The target is a DUF892 family protein from Alphaproteobacteria.

Target sequence: MAKDTLRDLYIEQVQDMHSACIQSHGMTRRLADAATAQDLKAALIDGVKGIERGRDTMDQLARAQGADATGEHCKGMEGLVAEAQDDVFNTEFHDDDVRDAAIIAQYQRMAHYAISGYGTIRAFAERLGLEAERDAAQECLDKSYDGDKRFTEIAQRHVNRDAA

Starting minibinder sequence: MTIKELKEKIEELAEKYKNDAKKLVEELKKIESGGKISVKSANYDGRNNNAMVIFKVTKSEDTGEKYIVMLFLYADGESEVHVFRVR

This is the structural model for those sequences.
Amino acid sequence: MAKDTLRDLYIEQVQDMHSACIQSHGMTRRLADAATAQDLKAALIDGVKGIERGRDTMDQLARAQGADATGEHCKGMEGLVAEAQDDVFNTEFHDDDVRDAAIIAQYQRMAHYAISGYGTIRAFAERLGLEAERDAAQECLDKSYDGDKRFTEIAQRHVNRDAA
Amino acid sequence: MTIKELKEKIEELAEKYKNDAKKLVEELKKIESGGKISVKSANYDGRNNNAMVIFKVTKSEDTGEKYIVMLFLYADGESEVHVFRVR
Repeated sequence: MAKDTLRDLYIEQVQDMHSACIQSHGMTRRLADAATAQDLKAALIDGVKGIERGRDTMDQLARAQGADATGEHCKGMEGLVAEAQDDVFNTEFHDDDVRDAAIIAQYQRMAHYAISGYGTIRAFAERLGLEAERDAAQECLDKSYDGDKRFTEIAQRHVNRDAA
Repeated sequence: MTIKELKEKIEELAEKYKNDAKKLVEELKKIESGGKISVKSANYDGRNNNAMVIFKVTKSEDTGEKYIVMLFLYADGESEVHVFRVR
């Protein structure tokens, strides 16, 4: 499909990020099921809720432009979800703490994808004069950054255990 | 098969096998239809009773469009089916 305007590109980025939220939501729920440490499991469950809010925001942004939020499939997140499948579920672990470390790594990769996507959408919304939408995207961006920081702190706490 | 029929069939199987991720994946792999619907990936974790299956629809019978259809099965037996139109 040709992209004739910045608005067209903005709408496609919103639709792409909506797809990314749906995919990362499902994978993050699966990661929470597989996690062993309770602080990690709790953080993943909170991450699921944050992704739901981001998904809902992308739906609202698409509708504000008269577009269907389900109009794109995000190949980038599909790739990240496939990697999480391989590294967490298709890999044999003999140590639950090592699996938890892999889970953290895969979640943070998805979170940084979202940071990039929300940042792009925020910048386009600002350029288009969509002030409320810019602020909504900024909130998604800020929350993604906070979530990523939380997981870094969890990973650091787990490094102080009897890791080889 | 229409996209609606595919989604409904996946949902029916997910409910029937909600506590048996391995069997669910085995049954979902049988849905392939004449090169128009194929399983792109099908993965499960029997330990946690979760699964992820991705279907590629190259041309749906109702719209002629391309789709990716994803199924997630979770530890508590809940499932989600998502449909994405692919350009």

All structures and binding effects here are model predictions, and experiments might show something different.

The first mutant carries His82Phe, on strand 4 of the binder, where the histidine rests against target Ile22. Computed binding goes down, and the starting sequence remains the working design. The phenylalanine lies against target Glu139 instead, which suggests that a ring without polar atoms favors a different, poorer placement of the binder.

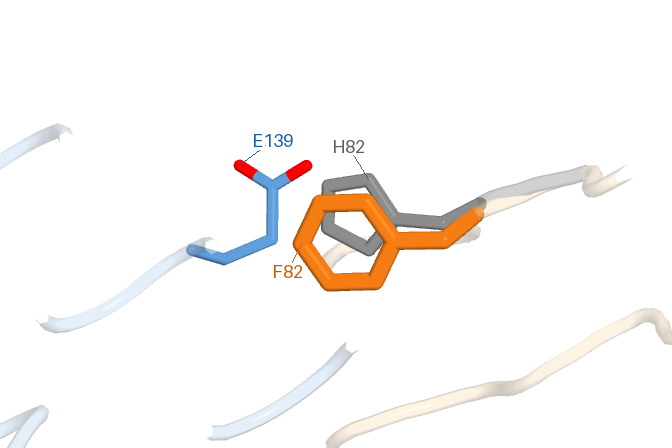
His82Phe near target Glu139, with the old binder overlaid on the new pose, the old side chain in gray, the new one in orange and the target in blue. Each close-up shows one of several predicted models, with close polar atoms joined by dashes; the text goes by what most predictions agree on, which may be fewer bonds.

Lys40Ile, Asn43Trp and Leu73Ala come together. On binder strand 1, Lys40 forms a salt bridge with target Glu78 and Asn43 touches target Gln85; Leu73, on strand 3, has no consistent target partner. The mutant is predicted to bind far more weakly and is dropped. No reliable bound arrangement emerges. The lost charge pair, the bulky tryptophan or poorer packing within the binder could each be responsible.

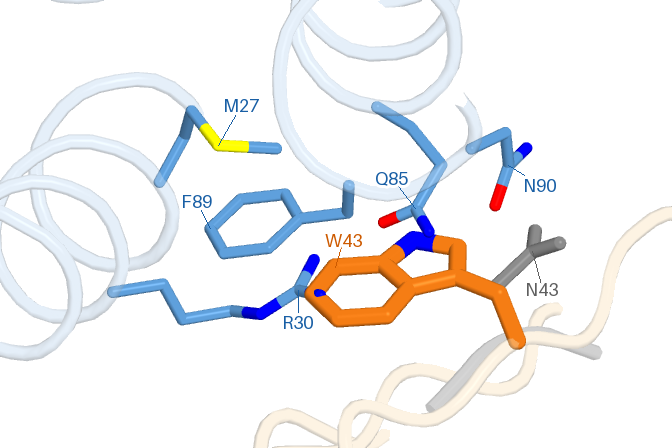
Asn43Trp overlaid on the earlier pose, with target Met27, Arg30, Gln85, Phe89 and Asn90.

Arg85Lys changes a strand 4 residue that only grazes the target loop from Thr70 to His73. The predicted effect is negative, so arginine stays. Lysine keeps the positive charge and skims the same loop, and the contacts do not explain the difference.

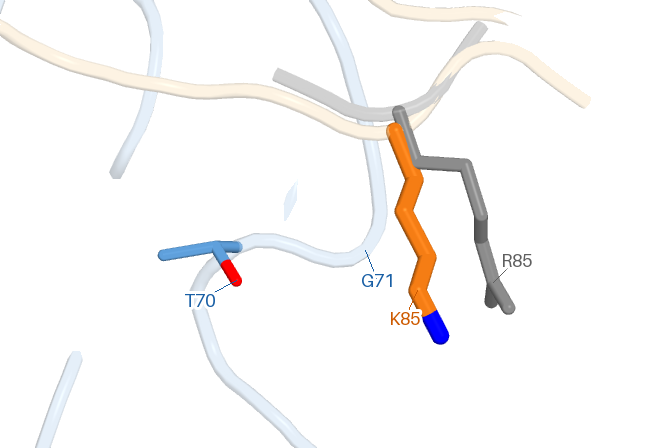
Arg85Lys beside target Thr70 and Gly71.

In Asp45Met, the residue replaced is a strand 1 aspartate lying against target Phe89. Computed binding goes down sharply, and the mutation is discarded. The binder can no longer be placed with confidence. Although methionine generally suits an aromatic neighbor, this position may need a shorter or negatively charged side chain.

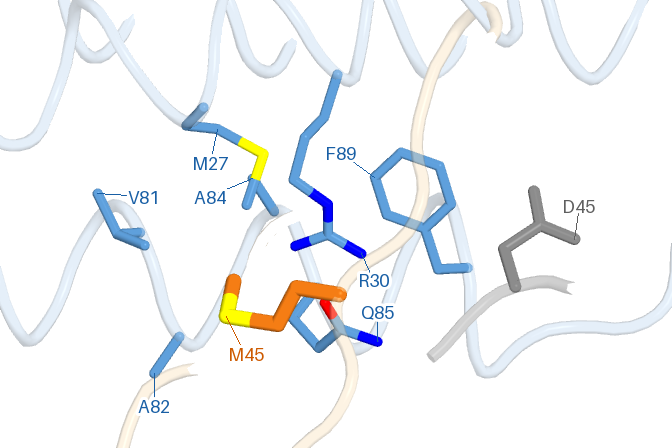
Asp45Met overlaid on the earlier pose, near target Met27, Arg30, Val81, Gln85 and Phe89.

The next mutant combines Asn50Ser, Tyr74Ile and Ala75Glu. Asn50, on binder strand 2, hydrogen-bonds to target Arg30; Tyr74, on strand 3, covers target Gly26, Arg29 and Arg30; and the backbone of loop residue Ala75 bonds to target Asp33. The predicted effect is strongly negative, and none is kept. The complex has no dependable geometry, perhaps because neighboring contacts on one helix are disturbed at once while a new acid approaches target Asp33.

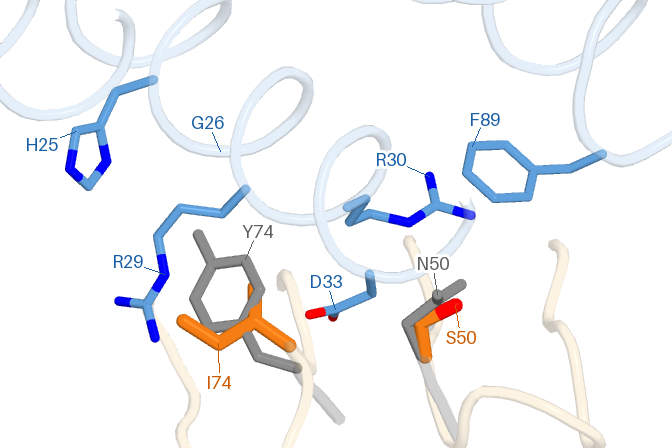
Tyr74Ile and Asn50Ser overlaid on the earlier pose, with target Gly26, Arg29, Arg30 and Asp33.

Arg47His, Ile54Leu and Phe72Asn alter a loop arginine near the like-charged target Arg99, a strand 2 isoleucine against target Glu78, and a strand 3 ring over target Gly26. This mutant is predicted to bind more weakly and is set aside. His47 has no lasting contact, Leu54 still meets target Glu78, and Asn72 hardly reaches the glycine, although binder Met52 now touches it and Met70 reaches target Ile22. Glycine leaves a hollow on a helix surface, and removing the ring that covers it may outweigh any relief of charge repulsion.

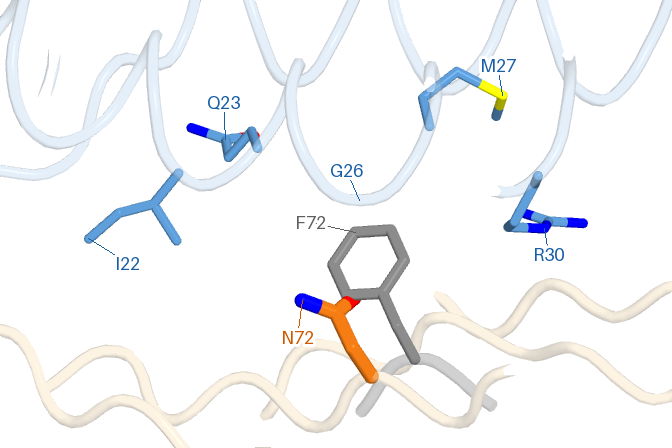
Phe72Asn with target Ile22, Gln23, Gly26, Met27 and Arg30.

Phe72Trp enlarges that ring over target Gly26, while Glu80Asp shortens the strand 4 acid that pairs with target Arg29. Computed binding goes down, leaving the working design unchanged. Trp72 spreads across target Gln23, Gly26, Met27 and Arg30. Asp80 only brushes target His25 and Arg29, and binder Asp76 takes up a salt bridge to that arginine. The indole may be too large despite its wider contact, or the aspartate too short.

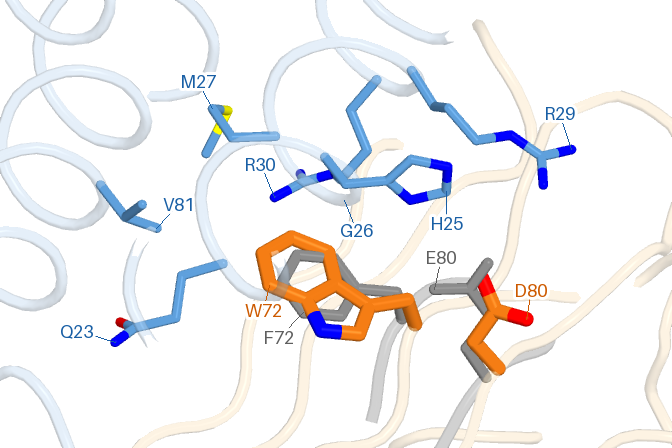
Phe72Trp and Glu80Asp with target Gln23, His25, Gly26, Met27, Arg29 and Arg30.

Asp76Ser and Glu80Gln neutralize binder acids near target Arg29, which loop residue Asp76 touches lightly and Glu80 holds in a salt bridge. The mutant is predicted to bind much more weakly and is not retained. Ser76 makes no persistent contact, and Gln80 hydrogen-bonds to target Glu139. Removing both charges plausibly lets the binder settle away from the arginine.

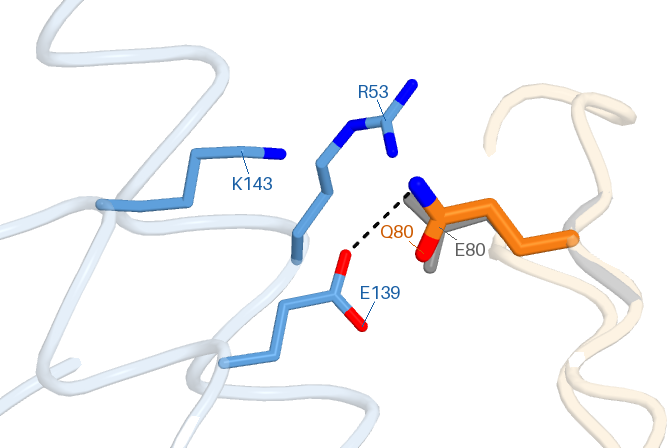
Glu80Gln with target Arg53, Glu139 and Lys143, the old binder overlaid on the new pose.

Met52Gln and Tyr74Asp replace the strand 2 methionine that meets target Met27, Val81 and Gln85, and the tyrosine lying over target Gly26, Arg29 and Arg30. Computed binding goes down by a wide margin, and neither mutation is adopted. The binder's position becomes uncertain. A polar amide may be a poor partner for the target's nonpolar methionine and valine, and a short aspartate cannot cover the surface that the ring does; either could contribute.

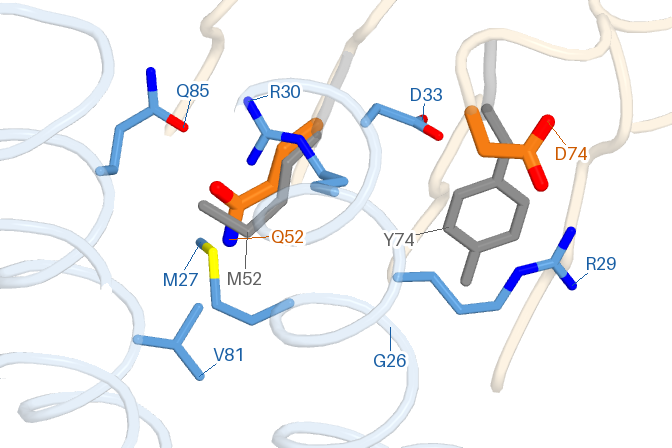
Met52Gln and Tyr74Asp overlaid on the earlier pose, with target Gly26, Met27, Arg29, Arg30, Val81 and Gln85.

Glu80Met and Arg87Tyr each replace a salt-bridging residue: Glu80 pairs with target Arg29, and the binder's terminal Arg87 with target Glu72. The predicted effect is negative, so both original residues stay. Met80 leans on target His25 and Tyr87 on target Glu72. In addition, binder Met52 reaches target Arg30, Phe84 reaches target Glu72, and Arg85 makes a main-chain hydrogen bond with target Gly71. These gains apparently do not repay the lost charge pairs.

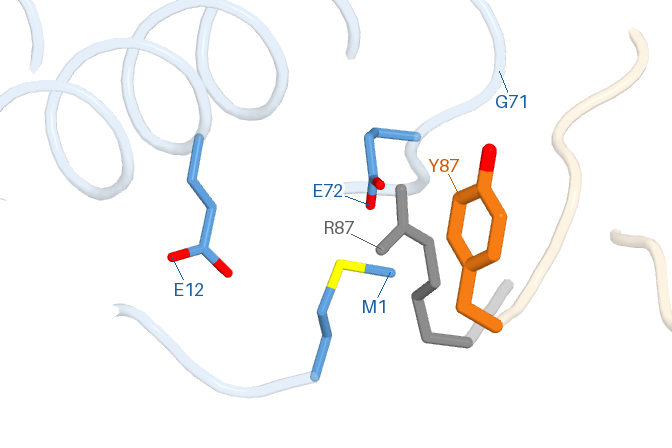
Arg87Tyr with target Met1, Glu12, Gly71 and Glu72.

Tyr44Glu changes a strand 1 residue in marginal contact with target Gln85, and Asn50Val removes the amide bonded to target Arg30. Computed binding goes down steeply, and neither is carried forward. No trustworthy pose is found. As with Asn50Ser, loss of the amide is a plausible cause, but neither mutant changes that position alone.

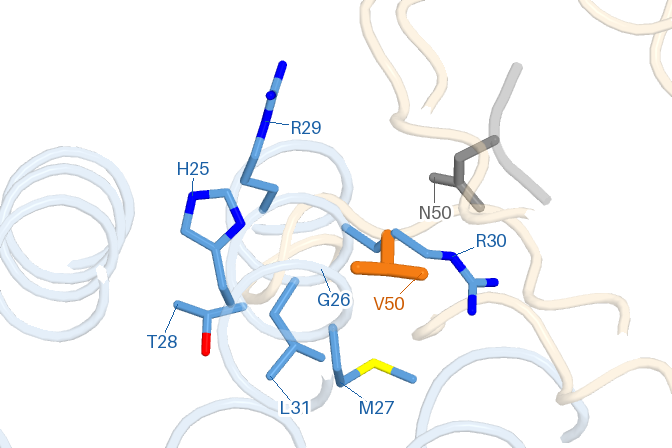
Asn50Val overlaid on the earlier pose, beside target residues His25 through Leu31.

Asn43Asp turns the strand 1 amide against target Gln85 into an acid of similar size. The mutant is predicted to bind more tightly and becomes the working design. Asp43 touches the same glutamine, so no new contact accounts for the gain. A longer-range electrostatic effect is possible, since the charge changes while the shape is nearly preserved.

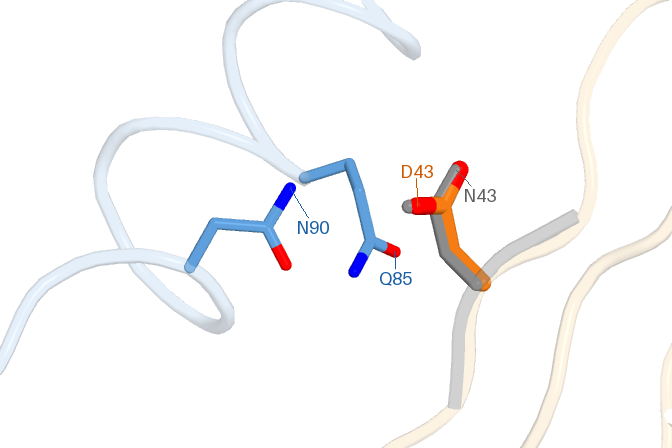
Asn43Asp with target Gln85 and Asn90.

Val83Phe and Phe84Glu are neighbors on strand 4, where Val83 skims target Thr70 and Phe84 sits against target Ser19, Ile22, Gln23 and His73. Computed binding goes up greatly, and both join Asp43 in the working design. Phe83 still only skims the threonine, whereas Glu84 nestles against target Ser19 and His73 and hydrogen-bonds to both. Binder Lys40 now also lies along target Glu78, while Tyr74 loses target Arg30 and Ala75 loses target Asp33. A carboxylate probably suits the hydroxyl and imidazole better than a phenyl ring does, though the contributions of the two mutations cannot be separated.

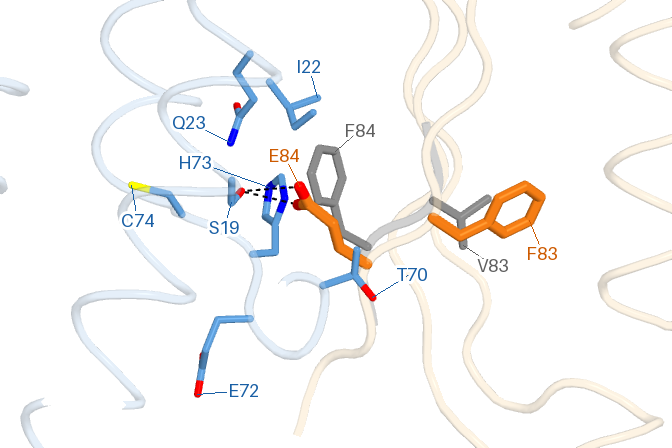
Phe84Glu and Val83Phe with target Ser19, Ile22, Gln23, Thr70 and His73.

Arg47Gly, Tyr74Ser and His82Arg change the loop arginine near target Arg99, the tyrosine over target Gly26 and Arg29, and the histidine against target Ile22. Computed binding is about the same, and the working design stays as it is. Gly47 has no regular partner, Ser74 hydrogen-bonds to target Arg29, and Arg82 keeps target Ile22 but comes close to target Arg55. Binder Asp45 leaves target Phe89, and binder Glu78 and Glu80 lose their salt bridges to target Arg29. Gains and losses may cancel, with one charge repulsion exchanged for another and a hydrogen bond standing in for the charge pairs.

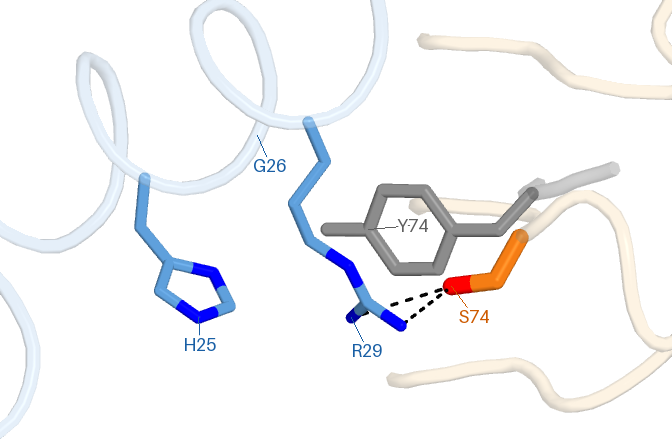
Tyr74Ser with target His25, Gly26 and Arg29.

Glu84Asn replaces the acid bonded to target Ser19 and His73. It is paired with Arg85Ser, at an arginine that in the working design forms a salt bridge with target Asp68, rests on target Gly71 and shares a main-chain hydrogen bond with target Thr70. The predicted effect is negative, and neither is kept. Asn84 shifts to target Thr70 and bonds to the backbone of target Glu72, while Ser85 retains only the main-chain bond. The shorter, neutral side chains seem unable to replace the contacts of the longer, charged ones.

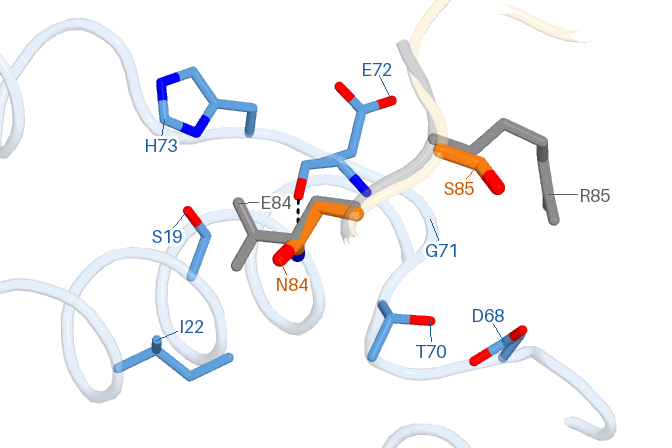
Glu84Asn and Arg85Ser with target Ser19, Asp68, Thr70, Gly71, Glu72 and His73.

Ile54Met, Ile68Arg and Phe72His alter nonpolar residues on binder strands 2 and 3 that touch target Glu78, His73 and Gly26, respectively. The mutant is predicted to bind more tightly, and all three enter the working design. Met54 spans target His73 and Glu78, Arg68 keeps target His73 and adds a salt bridge to target Glu78, and His72 covers target Ile22 and Gly26. Binder Met52 gains target Gly26, Met27 and Arg30. Meanwhile, binder Asp45 leaves target Phe89, Tyr74 leaves target Gly26, and binder Glu78 no longer pairs with target Arg29. The new charge pair and methionine's longer reach may both help while a ring stays over the glycine, but no mutation is tested alone.

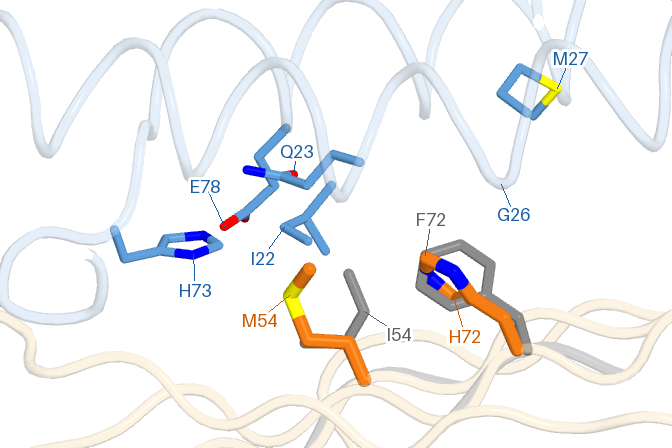
Phe72His and Ile54Met with target Ile22, Gln23, Gly26, Met27, His73 and Glu78.

The best design carries Asn43Asp, Ile54Met, Ile68Arg, Phe72His, Val83Phe and Phe84Glu. It is predicted to bind far more tightly than the starting design, and its interface is modelled with confidence.

Final sequence: MTIKELKEKIEELAEKYKNDAKKLVEELKKIESGGKISVKSADYDGRNNNAMVMFKVTKSEDTGEKYRVMLHLYADGESEVHFERVR

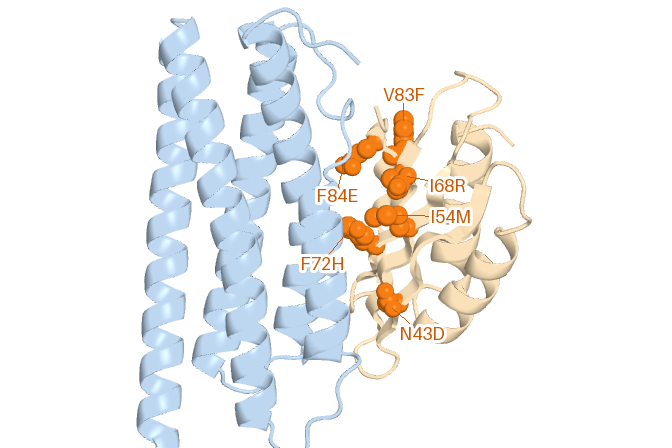
The whole final complex, with the target in pale blue, the binder in pale orange and the side chains that differ from the start as orange spheres.

The predictions favor a binder whose strands lie across the target's helices and meet the nearby polar residues with complementary side chains. On strand 4, they favor glutamate at 84 for target Ser19 and His73, introduced together with phenylalanine at 83, and arginines at 85 and 87 along the target loop that contains Glu72. Target Glu78 is best met by the positive Lys40 and Arg68, with Met54 alongside, and target Gln85 by aspartate at 43. Against the helix bearing target Ile22, Gly26, Met27 and Arg30, the preferred binder residues are a flexible, nonpolar methionine at 52, a ring of moderate size at 72, a hydrogen-bonding asparagine at 50 and histidine at 82.

Single mutants argue against methionine at 45, phenylalanine at 82 and lysine at 85. Combined mutants, less conclusively, argue against losing the charge at 40 or 87, replacing Asn50 or Met52, placing asparagine or tryptophan at 72, and neutralizing Asp76 and Glu80 together. Across these predictions, well-matched charges and hydrogen bonds appear a better guide than added nonpolar bulk.